Engineer: The target is a Roadblock/LAMTOR2 domain-containing protein from Bryopsida, possibly a single domain of it: MGDVEKALRRILNQKDIIGLLLIDQDGNILRNTIPVEHAEKYTTEIPALIIMVRSAVREIECKEDLTMMRIRSRKHEMMIVVDEKFTLMVLQEYPGFWIEPPPLPPTPQRDSDDDYDNDDE

The starting design is an 89-residue minibinder: MRSIEVDLNLDEDDEYIGAVVYLNSGDVLEMLFIREGGKLRLYYRRRSPDSSGRFVVRTRRGRVYSYAFDVDELSEAMRDAAELLSRLR

How does it sit?

Analyst: All structures and binding effects here are computed, not measured. The binder's second strand pairs with the target's backbone from Thr67 to Arg72. Its helix lays Met78, Leu84 and Leu85 against a largely hydrophobic surface including target Val4, Ile11 and Phe86. Binder Arg46 forms salt bridges with target Glu61 and Glu64.

Engineer: The first round changes binder Gly18 to Gln and Tyr67 to Asp. What happens?

Analyst: The pair is predicted to diminish binding and is dropped. Gln18 keeps the second strand's backbone bond to target Arg72. On the sixth strand, position 67 trades contact with target Ile99 for a salt bridge to Arg72, and the binder shifts. A charge may suit that partly hydrophobic spot poorly, though neither substitution is isolated.

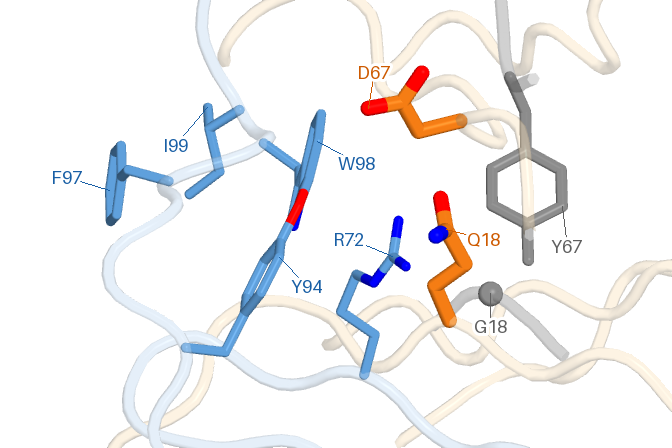
Gly18 to Gln and Tyr67 to Asp, with old side chains gray, new ones orange, and target residues including Arg72 and Ile99 blue. Only one of the repeated predictions is pictured each time, with dashes for its possible hydrogen bonds; the text follows the consensus of the predictions, so the two can differ.

Engineer: What about Leu32 to Met with Arg46 to Tyr?

Analyst: That is computed to be strongly unfavorable. Position 32, on the third strand, moves from target Ile99 to Leu104 and Pro105. On the fourth strand, Tyr46 offers a hydrogen bond to target Glu64 in place of arginine's salt bridges. Losing a positive charge beside those glutamates plausibly contributes.

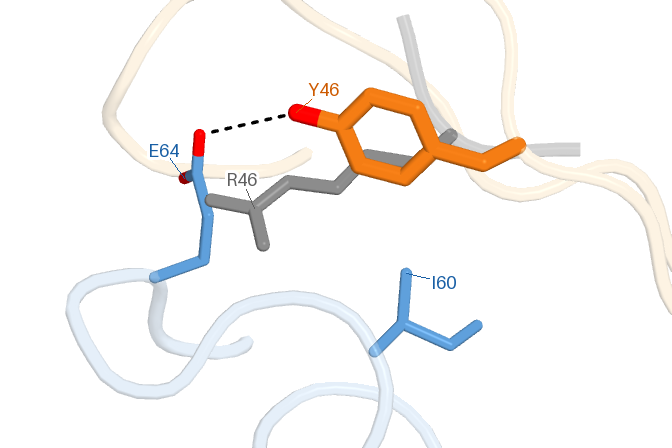
Arg46 to Tyr near target Ile60 and Glu64, with the old binder overlaid on the new pose.

Engineer: And Arg46 to Glu with Tyr65 to Phe?

Analyst: Predicted binding diminishes, so the start remains the working design. Glu46 loses the salt bridges, and the target's glutamates may repel it. Phe65, on the sixth strand, also loses tyrosine's contact with target Pro101, so the cost could be shared.

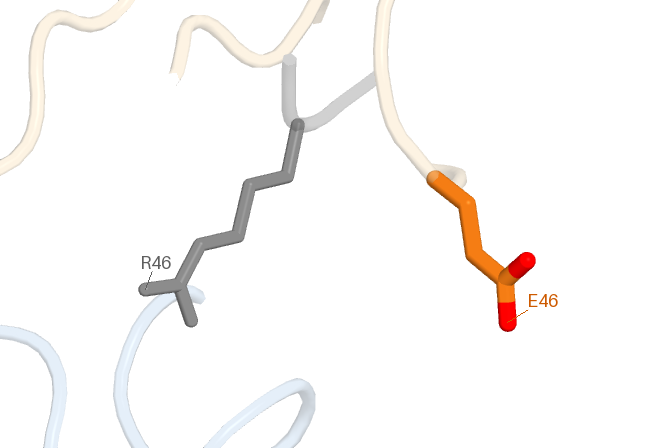
Arg46 to Glu in overlay, with no target residue near enough to draw.

Engineer: How do Gly18 to Val and Ala19 to Gly fare?

Analyst: They are predicted to boost binding, and both enter the working design. Position 18 retains its backbone bond to target Arg72, and position 19 still only grazes target Arg70 and Ile71. The binder resettles, bringing its Arg2 against target Glu59. Valine generally favors strands, but the local contacts don't explain the gain.

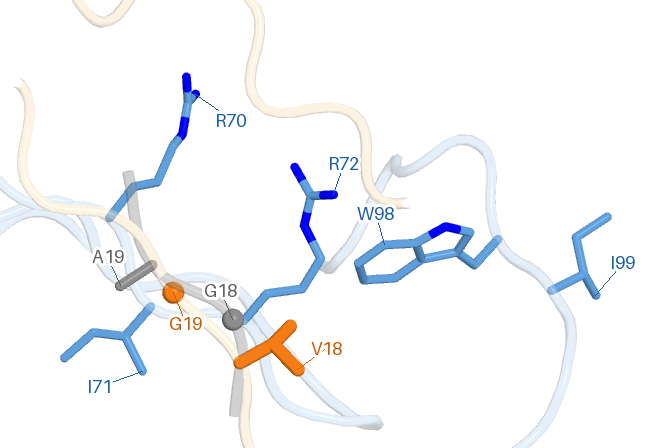
Gly18 to Val and Ala19 to Gly beside target Arg70, Ile71 and Arg72.

Engineer: From there, what about Val6 to Tyr, Leu74 to Gln and Leu84 to Ala?

Analyst: Predicted binding is about the same, and they are not kept. In the loops, Tyr6 adds target Ala48 to its Met52 contact, while Gln74 lets go of target Gln14, Ile17 and Val90. On the helix, the shorter Ala84 only skims target Val4 and its neighbors. Gains and losses may cancel.

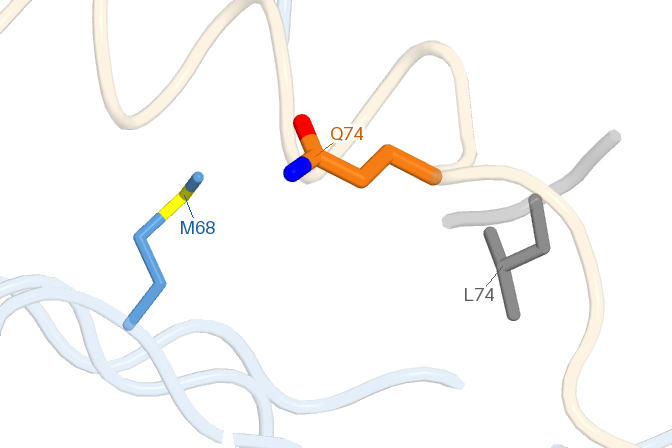
Leu74 to Gln in overlay near target Met68.

Engineer: What of Leu74 to Asn, Glu76 to Gln and Arg79 to Ile?

Analyst: The set is computed to be roughly neutral, so the working design stands. Position 74 again gives up leucine's packing. On the helix, position 76 stays marginal and Ile79 loses arginine's contact with target Met68. Leucine at 74 therefore looks dispensable.

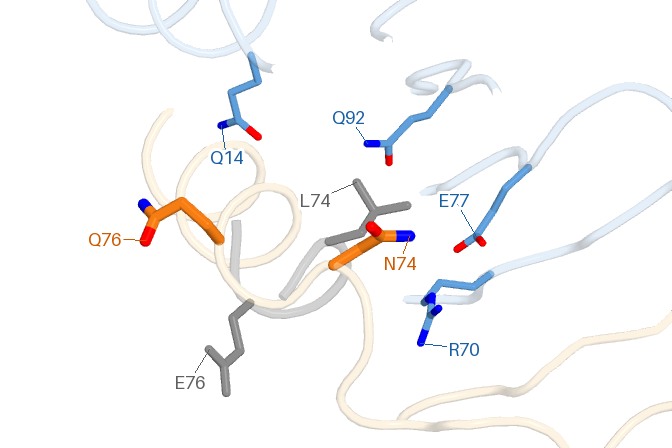
Leu74 to Asn and Glu76 to Gln in overlay, with target Gln14, Arg70, Glu77 and Gln92.

Engineer: This round has Asn9 to Leu, Val21 to Thr and Tyr44 to Phe. The result?

Analyst: It is predicted to diminish binding sharply. Val21, on the pairing strand, sits among target Val57, Leu66 and Met69; threonine brings a hydroxyl into that greasy patch and loses Val57. Phe44, on the fourth strand, cannot make tyrosine's hydrogen bond to target Glu59. Loop residue 9 switches its backbone bond from target Glu45 to Tyr42. Any of these could contribute.

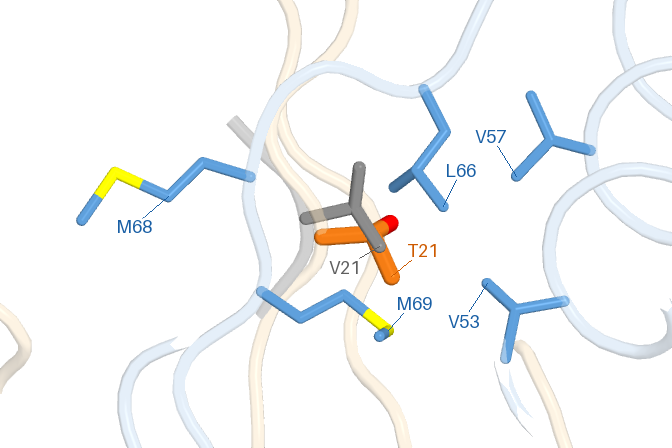
Val21 to Thr amid target Val57, Leu66 and Met69.

Engineer: And Arg2 to Gln with Asp70 to Asn?

Analyst: Computed binding hardly moves, and neither is retained. Gln2, on the first strand, gives up the salt bridge to target Glu59, suggesting that bridge is worth little here. Loop residue 70 bonds to target Arg70 through its backbone with either side chain.

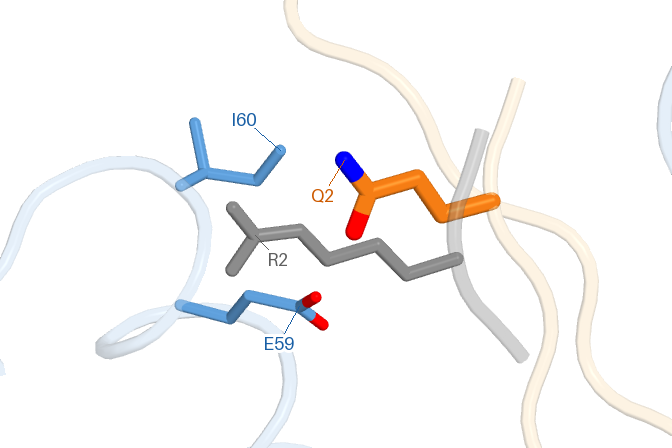
Arg2 to Gln beside target Glu59 and Ile60.

Engineer: What do Tyr65 to Val and Tyr67 to Leu do?

Analyst: They leave predicted binding essentially unchanged and are set aside. Position 65 exchanges target Pro103 for Glu100, while position 67 makes only glancing contact before and after. Neither ring seems essential in this working design.

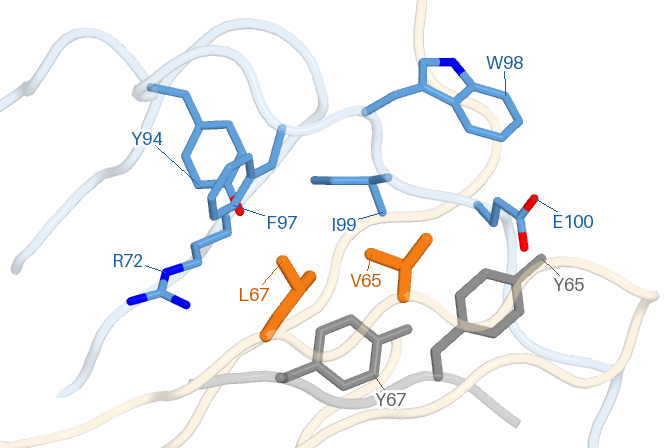
Tyr65 to Val and Tyr67 to Leu in overlay, near target Arg72, Phe97, Ile99 and Glu100.

Engineer: How about Leu85 to Trp and Ser86 to Leu, on the helix?

Analyst: The computed effect is about neutral, so neither carries forward. Leu85 rests against target Val4, Leu22 and Phe86. In a shifted pose, tryptophan instead meets target Thr67, Val81 and Asp83 and hydrogen-bonds to the Val82 backbone. Leu86 finds no lasting partner. The site apparently accommodates a bulkier hydrophobic residue at 85.

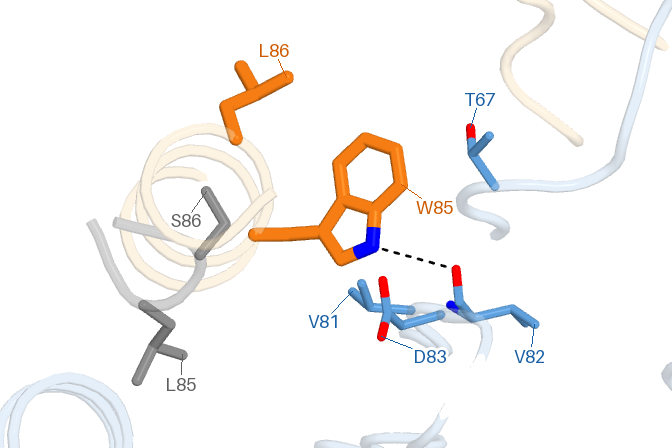
Leu85 to Trp and Ser86 to Leu in overlay, with target Thr67, Val81, Val82 and Asp83.

Engineer: What comes of Ile4 to Arg, Val20 to Leu and Met78 to Phe?

Analyst: Together they are computed to be favorable, and all join the working design. On the first strand, Arg4 leaves target Met52 for a hydrogen bond to Ser55 and a salt bridge to Glu59. Leu20 keeps its strand pairing with target Arg70 and adds packing there. Phe78 retains target Met79 and Val81 but trades Ile11, Leu88 and Val90 for Met68, Met69 and Arg70. Charge pairing and fuller packing along the strand may both help; the credit cannot be divided.

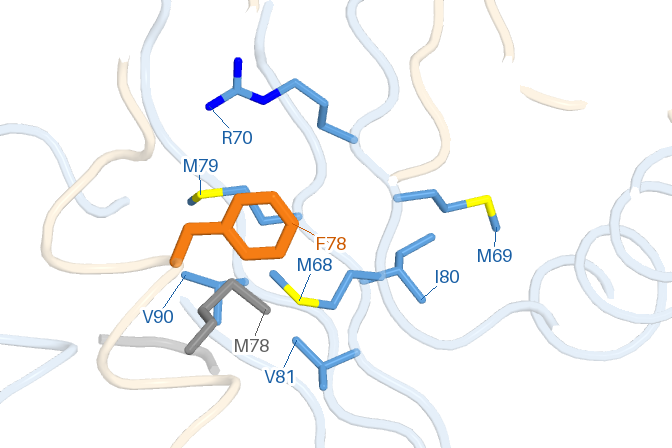
Met78 to Phe among target Met68, Met69, Arg70, Met79 and Val81.

Engineer: On that design, what about Met1 to Tyr, Val21 to Phe and Leu85 to Lys?

Analyst: Predicted binding is greatly diminished. Terminal residue 1 has no stable contact either way. Phe21 swaps target Val57 for Val53 and may be too bulky for the paired strand. Lys85 bonds to the target's Val82 backbone but puts a charge near Val81 and Phe86, where leucine is probably the better match.

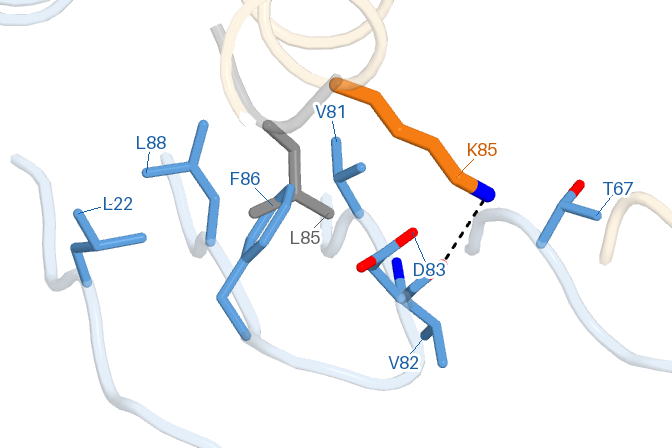
Leu85 to Lys beside target Val81, Val82, Asp83 and Phe86.

Engineer: And Leu20 to Lys, Glu73 to Asp and Leu85 to Gln?

Analyst: These are computed to be highly unfavorable. Lys20 keeps the backbone bond to target Arg70 but loses the packing. Gln85 bonds to the target's backbone at Thr67 and Val82 while losing Phe86. Loop residue Asp73 gains a salt bridge to target Arg72, yet the new polar contacts seem not to repay the lost hydrophobic ones.

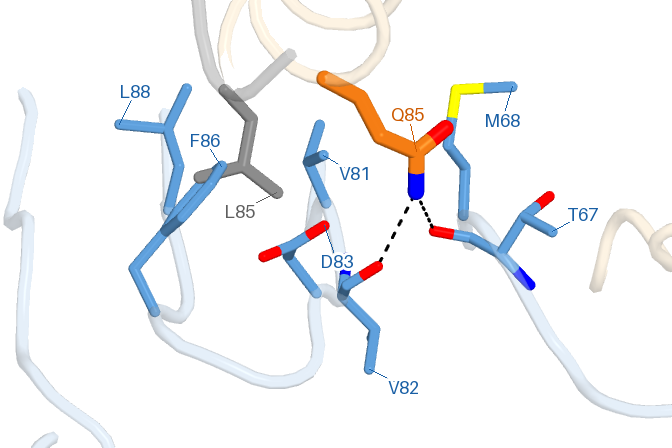
Leu85 to Gln near target Thr67, Val81, Val82 and Phe86.

Engineer: What happens with Tyr22 to Lys, Asn24 to Ile and Lys39 to Ile?

Analyst: The round is predicted to diminish binding substantially. Lys22 stays paired with the target strand but loses tyrosine's packing and hydrogen bond with target Arg70, a plausible cost. In the adjoining loop, Ile24 adds contacts with target Glu64, Asp65 and Thr67, without rescuing the set. Position 39, on the fourth strand, stays unengaged.

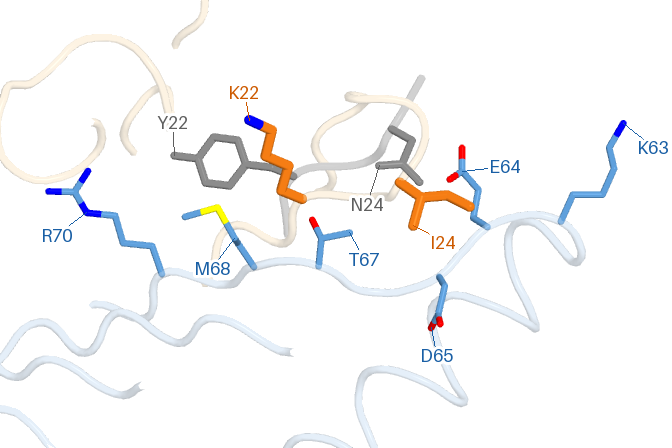
Tyr22 to Lys and Asn24 to Ile along target Glu64, Asp65, Thr67, Met68 and Arg70.

Engineer: How do Val6 to Ile, Lys39 to Asp and Arg58 to Tyr turn out?

Analyst: The computed effect is very unfavorable. Ile6 extends from target Met52 to Glu45, Ala48 and Leu49. Tyr58, on the fifth strand, reaches target Leu104, and Asp39 has no steady partner. However, the binder shifts and its Arg4 loses target Ser55, Ala56 and Glu59, which may outweigh the additions.

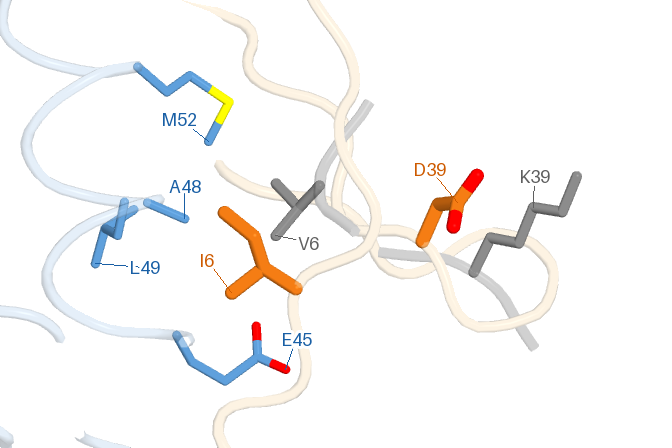
Val6 to Ile and Lys39 to Asp in overlay, with target Glu45, Ala48, Leu49 and Met52.

Engineer: And Leu10 to Met, Asp14 to Leu and Arg41 to Asn?

Analyst: They are predicted to diminish binding by a wide margin. In the loop, Met10 touches target Glu45 but lacks the earlier backbone bond, and Leu14 loses target Arg74, whose charge presumably suits aspartate. Position 41, on the fourth strand, holds no contact before or after. The contacts only partly explain so large a drop.

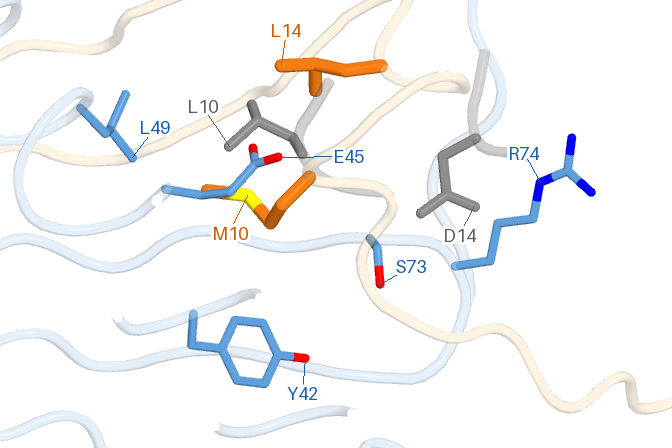
Leu10 to Met and Asp14 to Leu near target Glu45 and Arg74.

Engineer: Which design comes out best overall?

Analyst: The working design from round eleven: MRSREVDLNLDEDDEYIVGLVYLNSGDVLEMLFIREGGKLRLYYRRRSPDSSGRFVVRTRRGRVYSYAFDVDELSEAFRDAAELLSRLR

It carries Ile4 to Arg, Gly18 to Val, Ala19 to Gly, Val20 to Leu and Met78 to Phe. Together these are predicted to boost binding greatly over the start, with a confidently modelled interface.

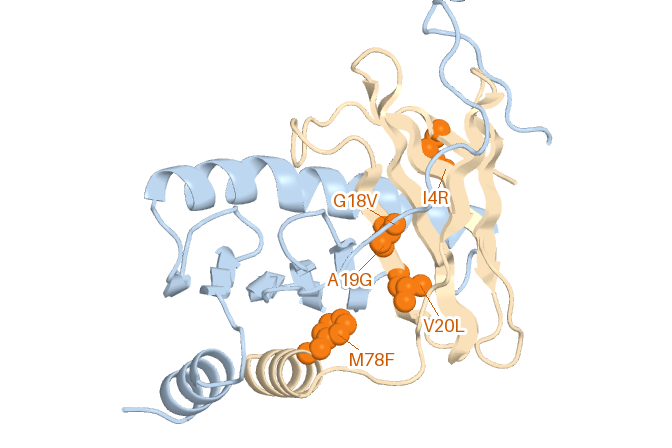
The final complex, with the target pale blue, the binder pale orange and side chains that differ from the start as orange spheres.

Engineer: So what does this target want from a binder?

Analyst: The predictions favor a strand paired with target Met68, Arg70 and Arg72, carrying valine at binder position 18, leucine at 20, a compact hydrophobic residue at 21 and tyrosine at 22. Beside it, they favor a helix with phenylalanine at 78 and a hydrophobic residue at 85, covering the surface around target Val81. Arginines at binder positions 4 and 46 complement target Glu59 and Glu61. Binder positions 2, 74 and 84 appear more forgiving.

The predictions argue against removing the positive charge at 46, putting polar or bulky residues at 21, or placing lysine at 20 or 22 and lysine or glutamine at 85. Every round combines substitutions, so these preferences are inferences. Extra contacts at the edges seem a poor trade when they disturb the central packing or the charge pairs at 4 and 46.